Biochemist: The target is transmembrane protein 256 from placental mammals, and the binder is an antibody Fv.

Target sequence: MAGVGAAFRRLGALSGAGALGLASYGAHGAQFPDAYGKELFDKANKHHFLHSLALLGVPSCRKPVWAGLLLASGTTLFCTSFYYQALSGDTSIQTLGPVGGSLLILGWLALAF

Starting design: VH: QVQLQESGPGLVKPSETLSLTCTVSGFSVSSDNWHWVRQAPGKGLEWLGVIYPFGNTKYNTPFTSRLTISVDTSKNQFSLKLSSVTAADTAVYYCARLNPDGDHHWGQGTLVTVSS VL: EIVLTQSPDFQSVTPKEKVTITCRASQSIETNLHWYQQKPDQSPKLLIKHASELVSGIPSRFSGSGSGTDFTLTINSLEAEDAATYYCQQSYSQPFTFGQGTKLEIK

Predicted structure:
């Protein structure tokens, strides 16, 4: 399973680079519907960075498949739902955020083991 | 420079549909949010709704059953339809760009009178 | 929905005097408040953005202050051309809302 851990490390690095690109877009290019949307984007971007860093730690834990799957899927659901709402004003997929957050909590716990 | 211009009939009969178009110059209609605001004679400003770049909309609560905002990217325009109008819908209608960064632009406004 | 309440509704003021108009929000909107001037038969004209930022081309006698729920528009030396109706508007959260307006007349 050494290759799976390295795959999640690579994913974390790429996701971190993407988070930086989105931070630049949010600061310079994005047209937000309201100030609440801009706040939500910045919060989603912060989580995107933090959980990307968590993926870098996946090769070092005892259960890298579980930690990597939980962190990657949680990051995707959490960040995508809030980025979408932030930029579009549409709340239709807002419920995916708590699902992603729950997966992220489990993923962080899995890193502990 | 961004410019907005309202167009449409100035007189609408009760129970019919009020239909207005806003033509956008100097900016792509697909790249920002676009708003409709109205002002009854001698009254204040009332926000009606917005259309987002993805085509989804948000309407002020009193208008959710009667209001439709749409976009035509080929003509760089967005539109307002307000159904089942009454005399209370007589107002000056503005199209506007109300970017939260403070980059605000308004059309000249067009008076729509609802009368028999 | 965020309610904006302006005060006063109407004010008659001597030229060259200082004028203060207030706007109170029903909840914190941070600094996401804008001031408009509207003259008869004209579109609203943006004066102040983000509570205190003077818009380019607007005379420096106009200023704004405040954050949270309490905001103030000040005209330091009123001129005859400033007779208009003034509105505050919030961009913190949709639906966007406006104050009821303050009509300013010259004595």

Where is the site?

Structural biologist: It spans the target's Gln31–Asp34 loop, the helical residues Tyr25, Ala35, Tyr36 and Glu39, and a second patch at Leu87–Gly89. Every structure and outcome here is a computer prediction, not a measurement. I label antibody residues heavy or light, numbered sequentially along each chain; unlabelled residues are the target's.

Biochemist: Quick check on heavy Asp32Tyr: gain, loss, or wash?

Structural biologist: A predicted wash. Both side chains at this CDR-H1 position rest against target Gln31, suggesting that the contact needs no negative charge. The starting sequence remains the working design, which changes only when a round improves on it.

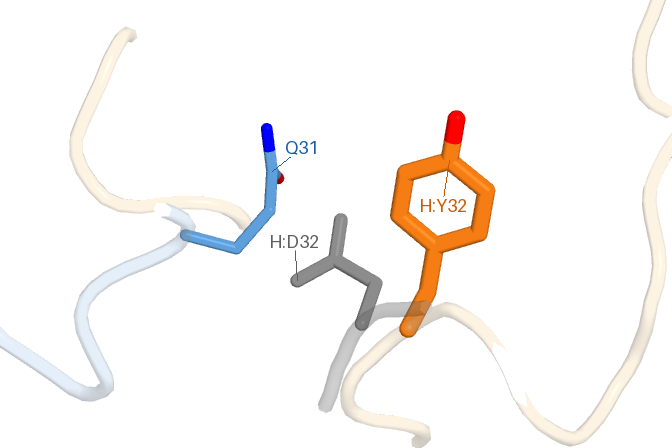
Heavy Asp32Tyr beside target Gln31, with the old side chain gray, the new one orange and the target blue. These views use one predicted model apiece and draw its polar contacts as dashes; only those that persist from model to model count as bonds in the text.

Biochemist: Does heavy Phe54Leu + heavy Asn56Leu + light Gln94Tyr cost us any binding?

Structural biologist: Yes, predicted binding falls sharply. In CDR-H2, heavy Phe54 has no consistent partner, while heavy Asn56 hydrogen-bonds to the Ser88 backbone. Light Gln94, in CDR-L3, lies against Pro33 and Asp34 and hydrogen-bonds to both. The variant cannot be placed reliably, so no single change takes the blame.

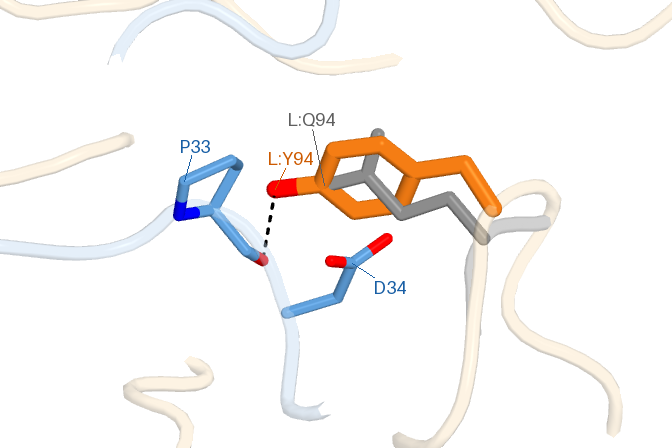
Light Gln94Tyr with target Pro33 and Asp34.

Biochemist: Compared with the working design, does heavy Asn99Ser improve binding?

Structural biologist: No, modelled binding is on a par. This CDR-H3 asparagine hydrogen-bonds to Gln31, whereas the shorter serine makes no lasting contact. That bond appears dispensable.

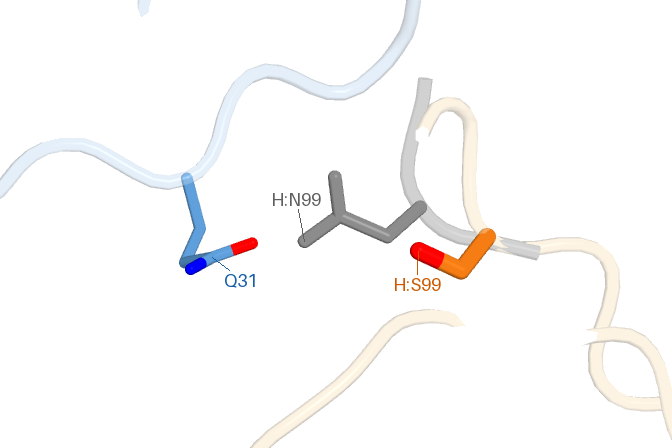
Heavy Asn99Ser with target Gln31.

Biochemist: Does heavy Phe54His reduce affinity?

Structural biologist: No, predicted affinity seems steady. Neither ring engages the target consistently, which may be why a more polar one makes little difference.

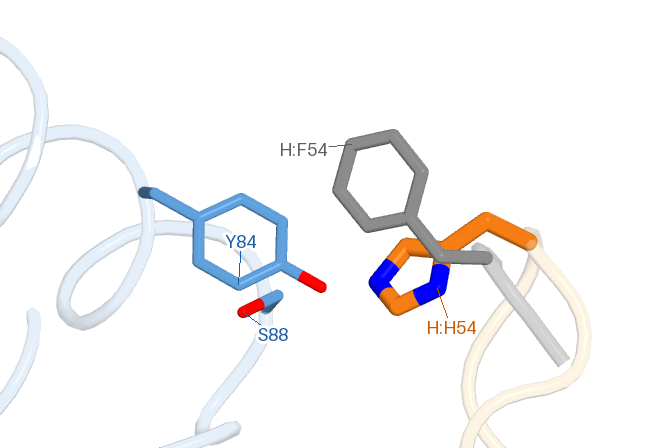
Heavy Phe54His with target Tyr84 and Ser88.

Biochemist: Does heavy Phe54Arg retain, exceed, or fall short of the working design's binding?

Structural biologist: It is expected to retain it. Arginine finds no stable partner either. Elsewhere, heavy Asn33 in CDR-H1 loses its hydrogen bond to the Phe32 backbone, without evident cost.

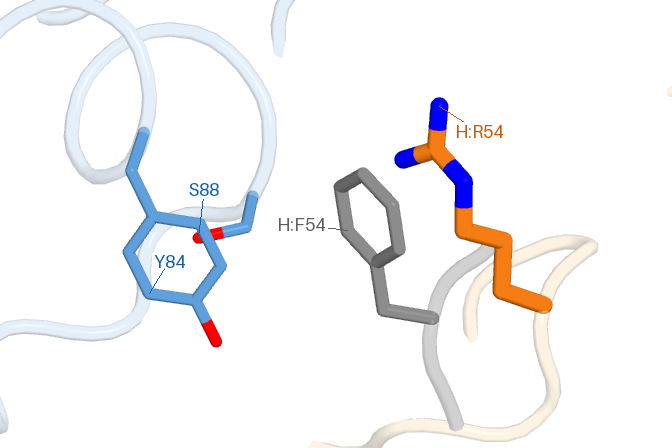
Heavy Phe54Arg with target Tyr84 and Ser88.

Biochemist: Heavy Asp32Pro + light Ser52Asn + light Phe96Trp: gain, loss, or wash?

Structural biologist: A predicted loss. Originally, heavy Asp32 meets Gln31, light Phe96 in CDR-L3 meets Asp34, and light Ser52 in CDR-L2 has no regular contact. Proline might constrain its loop, or tryptophan crowd Asp34, but the variant's position is too uncertain to tell.

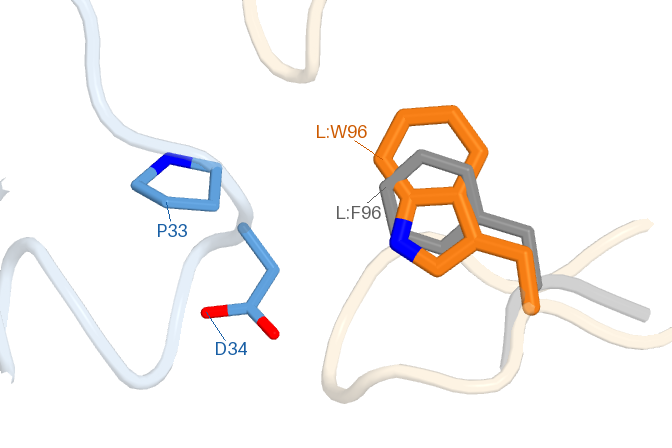
Light Phe96Trp with target Pro33 and Asp34.

Biochemist: Is there a binding cost to heavy Asp32Thr + light Ser93Ile + light Gln94Tyr?

Structural biologist: Yes, computed binding weakens, and no dependable arrangement emerges. Light Ser93 only grazes Asp34 beforehand. Both rounds containing light Gln94Tyr lose ground, hinting that a large ring fits poorly beside Pro33, though neither isolates it.

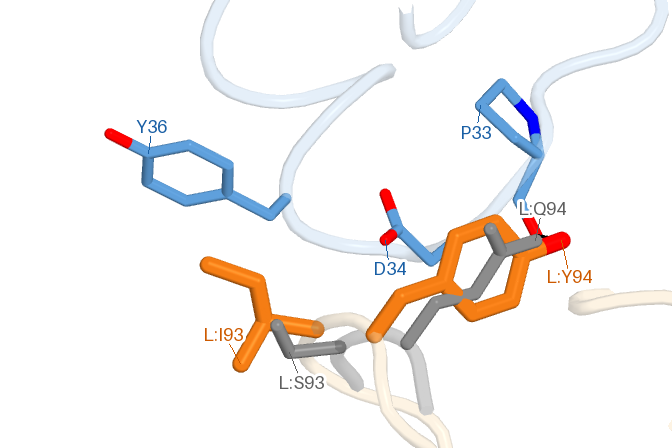
Light Gln94Tyr + light Ser93Ile with target Pro33, Asp34 and Tyr36.

Biochemist: Does light Gln94Lys bind better than the working design?

Structural biologist: No, predicted binding declines. Glutamine lies against Pro33 and Asp34, while lysine's contacts are unresolved. Although Asp34 is acidic, a positive charge may be poorly accommodated against the neighbouring nonpolar proline ring.

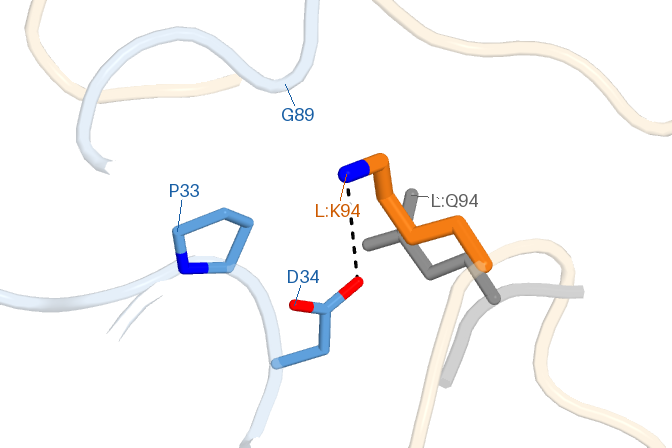
Light Gln94Lys with target Pro33, Asp34 and Gly89.

Biochemist: Does light Ser91Leu lower affinity?

Structural biologist: Yes, modelled affinity seems to decrease. This CDR-L3 serine forms a backbone-to-backbone hydrogen bond with Ala35. Leucine has the same backbone groups, so its bulk may disturb the loop, but there is no trustworthy structure to confirm that.

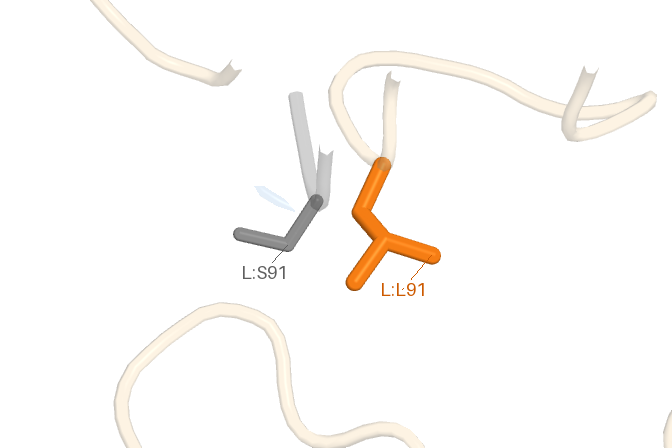
Light Ser91Leu, with no target residue near enough to draw.

Biochemist: Does heavy Asn33Ile + heavy Phe54Ala + light Tyr92Asn match, exceed, or fall short of the working design?

Structural biologist: It falls far short in predicted binding. Beforehand, heavy Asn33 bonds to the Phe32 backbone, and light Tyr92 in CDR-L3 pairs its backbone with those of Ala35 and Tyr36. The new contacts are unknown. Heavy position 54 tolerates other changes, so suspicion leans toward the other two.

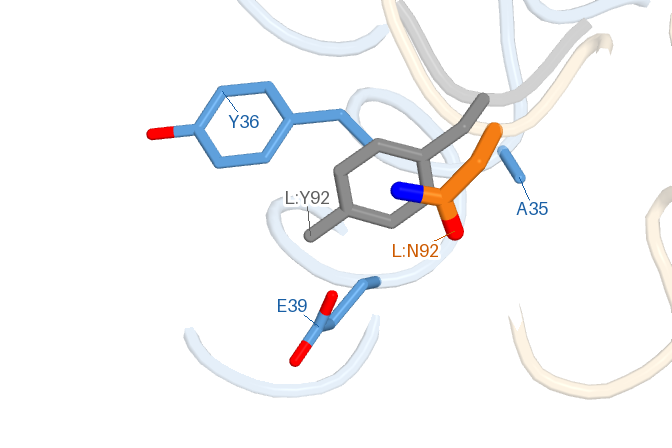
Light Tyr92Asn with target Ala35, Tyr36 and Glu39.

Biochemist: Gain, loss, or wash for heavy Asp32Ser + heavy Pro100Arg + light Tyr92Gly?

Structural biologist: A large computed loss. Heavy Pro100 in CDR-H3 normally nestles against Phe32 and Asp34. Arginine replaces that compact ring with a long charged chain, while glycine could loosen the light-chain backbone holding Ala35 and Tyr36. Both explanations are conjecture, since the variant has no convincing placement.

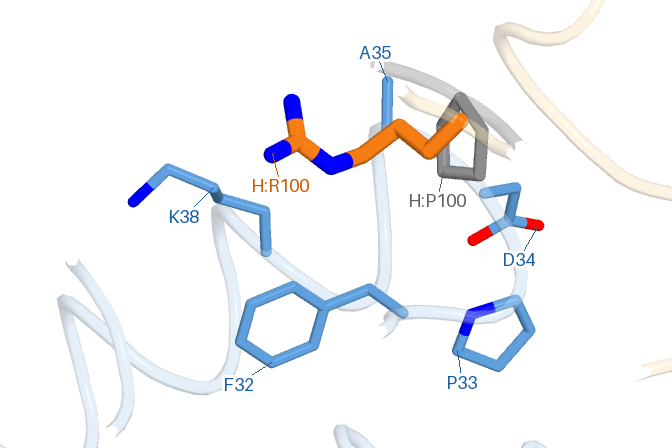
Heavy Pro100Arg with target Phe32, Pro33, Asp34, Ala35 and Lys38.

Biochemist: Does light Gln94Leu cost us any binding?

Structural biologist: No, it brings a large predicted gain and becomes the working design. Leucine gives up glutamine's hydrogen bond to the Pro33 backbone, but still presses against Pro33 and Asp34 and keeps its own backbone bond to Asp34. Heavy Asn33 shifts its bond from the backbone of Phe32 to that of Gln31 and meets Pro33, while heavy Tyr52 in CDR-H2 reaches Leu87. A medium-sized hydrophobic side chain plausibly suits the proline better than an amide, a charge or a bulky ring.

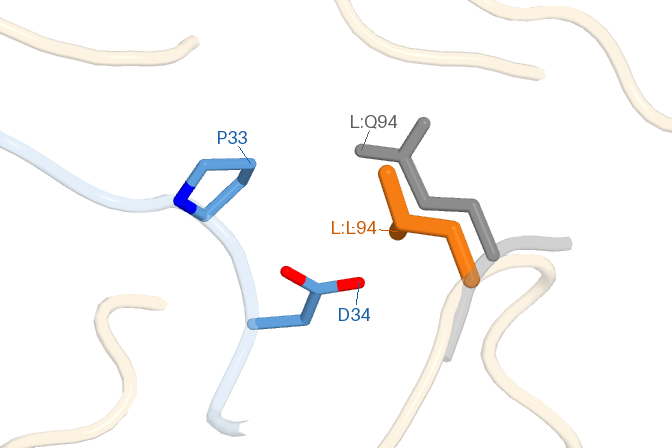
Light Gln94Leu with target Pro33 and Asp34.

Biochemist: Against that working design, does heavy Asn33Trp + heavy Val50Tyr + light Tyr92Arg improve binding?

Structural biologist: No, predicted binding declines steeply. Heavy Trp33 keeps the Gln31 bond and spreads over Gln31, Phe32, Pro33 and Ser88. Heavy position 50 trades a faint touch on Pro33 for one on Ser88, and light Arg92 makes a salt bridge to Glu39 where tyrosine has a hydrogen bond. However, heavy Tyr52 loses Pro33, Leu87 and Ser88. The larger rings may displace it, outweighing the new contacts.

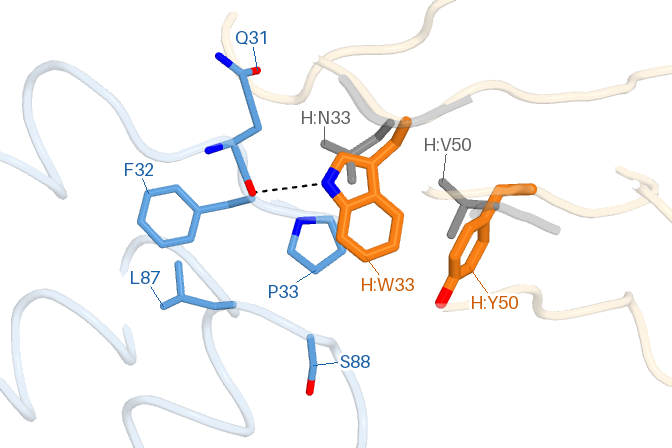
Heavy Asn33Trp + heavy Val50Tyr with target Gln31, Phe32, Pro33, Leu87 and Ser88.

Biochemist: Does heavy Asp32Tyr + heavy Asn33Glu + heavy Asn56Leu reduce affinity?

Structural biologist: Yes, computed affinity seems to drop greatly. The two asparagines hydrogen-bond to the backbone at Gln31 and Ser88, and neither glutamate nor leucine offers a side-chain donor. Added charge near Pro33 might also hurt, though the new geometry is undetermined.

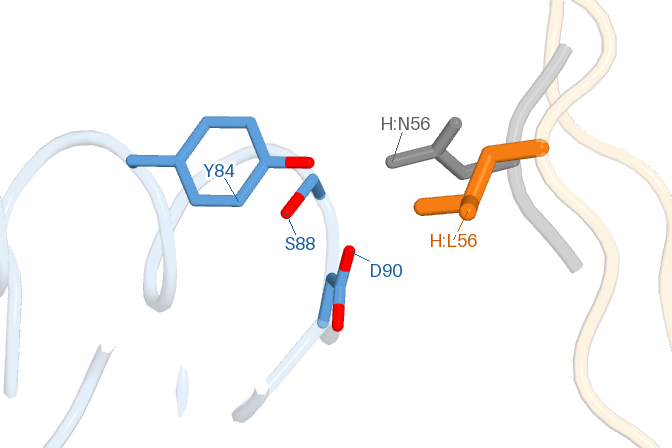
Heavy Asn56Leu with target Tyr84, Ser88 and Asp90.

Biochemist: Does heavy Asn33Phe + heavy Lys58Val + light Glu53Gln retain, exceed, or fall short of the working design's binding?

Structural biologist: It exceeds it in the prediction, and all three changes carry forward. Heavy Phe33 gives up the Gln31 hydrogen bond but covers Gln31, Phe32 and Pro33. Heavy Val58 in CDR-H2 sits against Gly89, which lysine only brushes. Light position 53 has no persistent contact either way.

Elsewhere, the heavy Ser31 backbone bonds to Gln31, and light Tyr92 and light Ser93 settle against Tyr36, while heavy Pro100 leaves Phe32 and Asp34 and light Ser91 loses its Ala35 bond. Better nonpolar fit may explain the gain, but no change is tested alone.

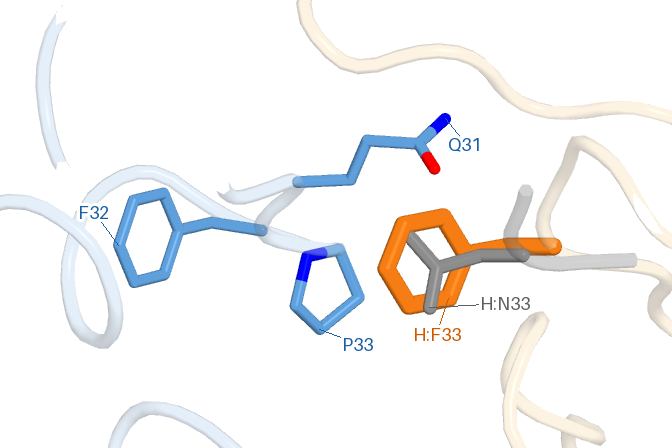
Heavy Asn33Phe with target Gln31, Phe32 and Pro33.

Biochemist: Quick check on heavy Phe54Met + light Tyr92His + light Ser93Tyr: gain, loss, or wash?

Structural biologist: A modelled loss. Light His92 preserves the hydrogen bonds to Ala35, Tyr36 and Glu39, but lacks tyrosine's close packing with the last two. Light Tyr93 still meets Tyr36, and heavy position 54 loses only a marginal contact with Tyr25. The smaller ring at light position 92 is a plausible, unproven cause.

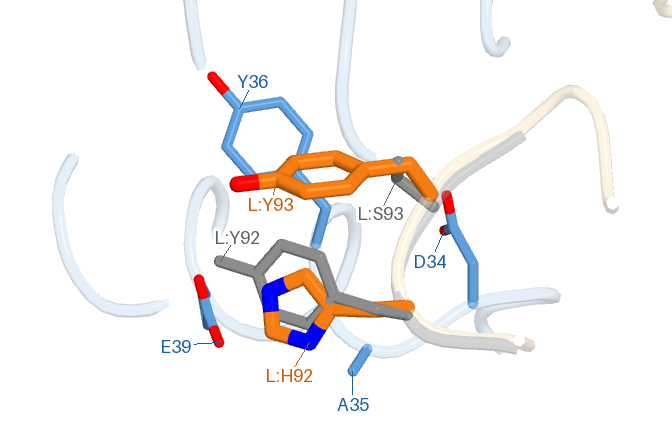
Light Tyr92His + light Ser93Tyr with target Asp34, Ala35, Tyr36 and Glu39.

Biochemist: Does heavy Asn56Tyr cost anything in binding?

Structural biologist: Yes, binding is predicted to weaken. Asparagine rests on Ser88, and tyrosine extends to Gly89 and Asp90 as well. Heavy Pro100 regains Asp34 and light Ser91 regains Ala35, but heavy Tyr52 loses Leu87 and heavy Val58 loses Gly89. The ring seems to compete with its neighbours for this patch.

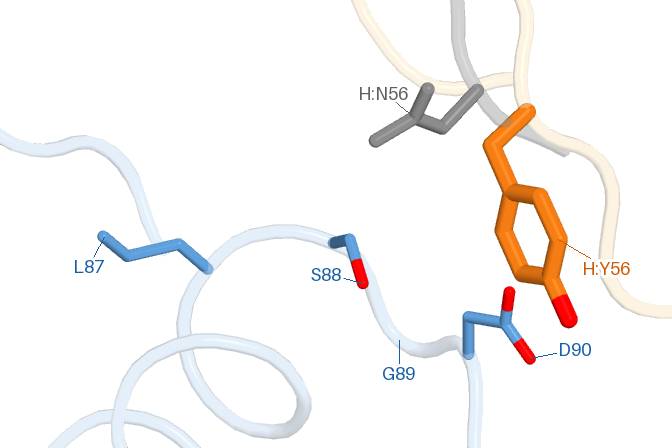
Heavy Asn56Tyr with target Leu87, Ser88, Gly89 and Asp90.

Biochemist: Compared with the working design, does light Phe96Leu improve binding?

Structural biologist: No, expected binding declines. Phenylalanine lies against Asp34, whereas leucine merely skims Pro33. Light Leu94 packs against Asp34 again and light Ser91 recovers its Ala35 bond, but the heavy Ser31 bond and the light-chain packing on Tyr36 disappear. The aromatic ring may support the wider interface.

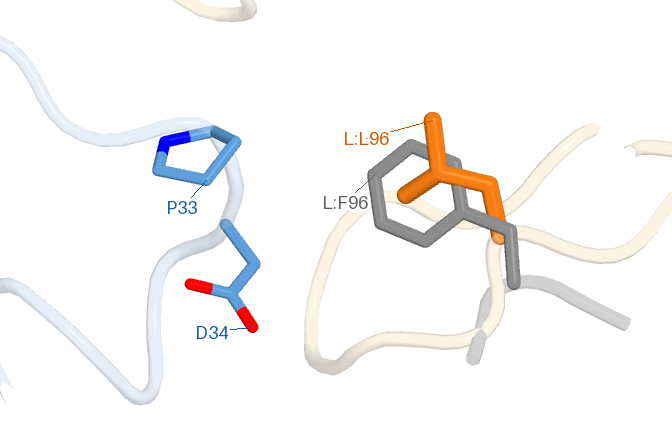
Light Phe96Leu with target Pro33 and Asp34.

Biochemist: Which design comes out best overall?

Structural biologist: The one carrying heavy Asn33Phe + heavy Lys58Val + light Glu53Gln + light Gln94Leu. Its predicted binding is far better than the starting design's, with moderate confidence in the modelled interface.

Final design: VH: QVQLQESGPGLVKPSETLSLTCTVSGFSVSSDFWHWVRQAPGKGLEWLGVIYPFGNTVYNTPFTSRLTISVDTSKNQFSLKLSSVTAADTAVYYCARLNPDGDHHWGQGTLVTVSS VL: EIVLTQSPDFQSVTPKEKVTITCRASQSIETNLHWYQQKPDQSPKLLIKHASQLVSGIPSRFSGSGSGTDFTLTINSLEAEDAATYYCQQSYSLPFTFGQGTKLEIK

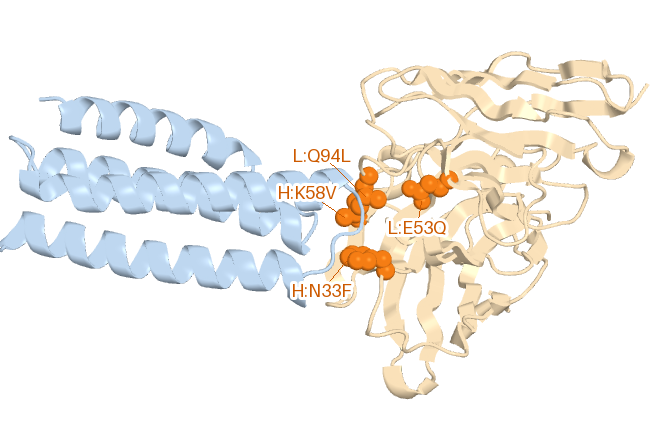
The final complex, with the target pale blue, the binder pale orange and side chains that differ from the start as orange spheres.

Biochemist: So what does this target want from a binder?

Structural biologist: The predictions favor nonpolar packing around target Pro33. The clearest case is leucine at light position 94, joined by the rings of heavy Phe33, heavy Tyr52 and heavy Pro100. They also favor keeping light Phe96 against Asp34, and light Tyr92, whose backbone holds Ala35 and Tyr36 while its side chain reaches Glu39. At Leu87–Gly89, compact heavy Asn56 and heavy Val58 appear to leave room for heavy Tyr52.

Heavy positions 32, 54 and 99 tolerate the single changes tried. The predictions disfavor light Lys94, light Leu91, light Leu96 and heavy Tyr56, and, less certainly, light Tyr94 and heavy Trp33 paired with heavy Tyr50. Extra contacts seem not to pay when they displace those of a well-placed neighbour.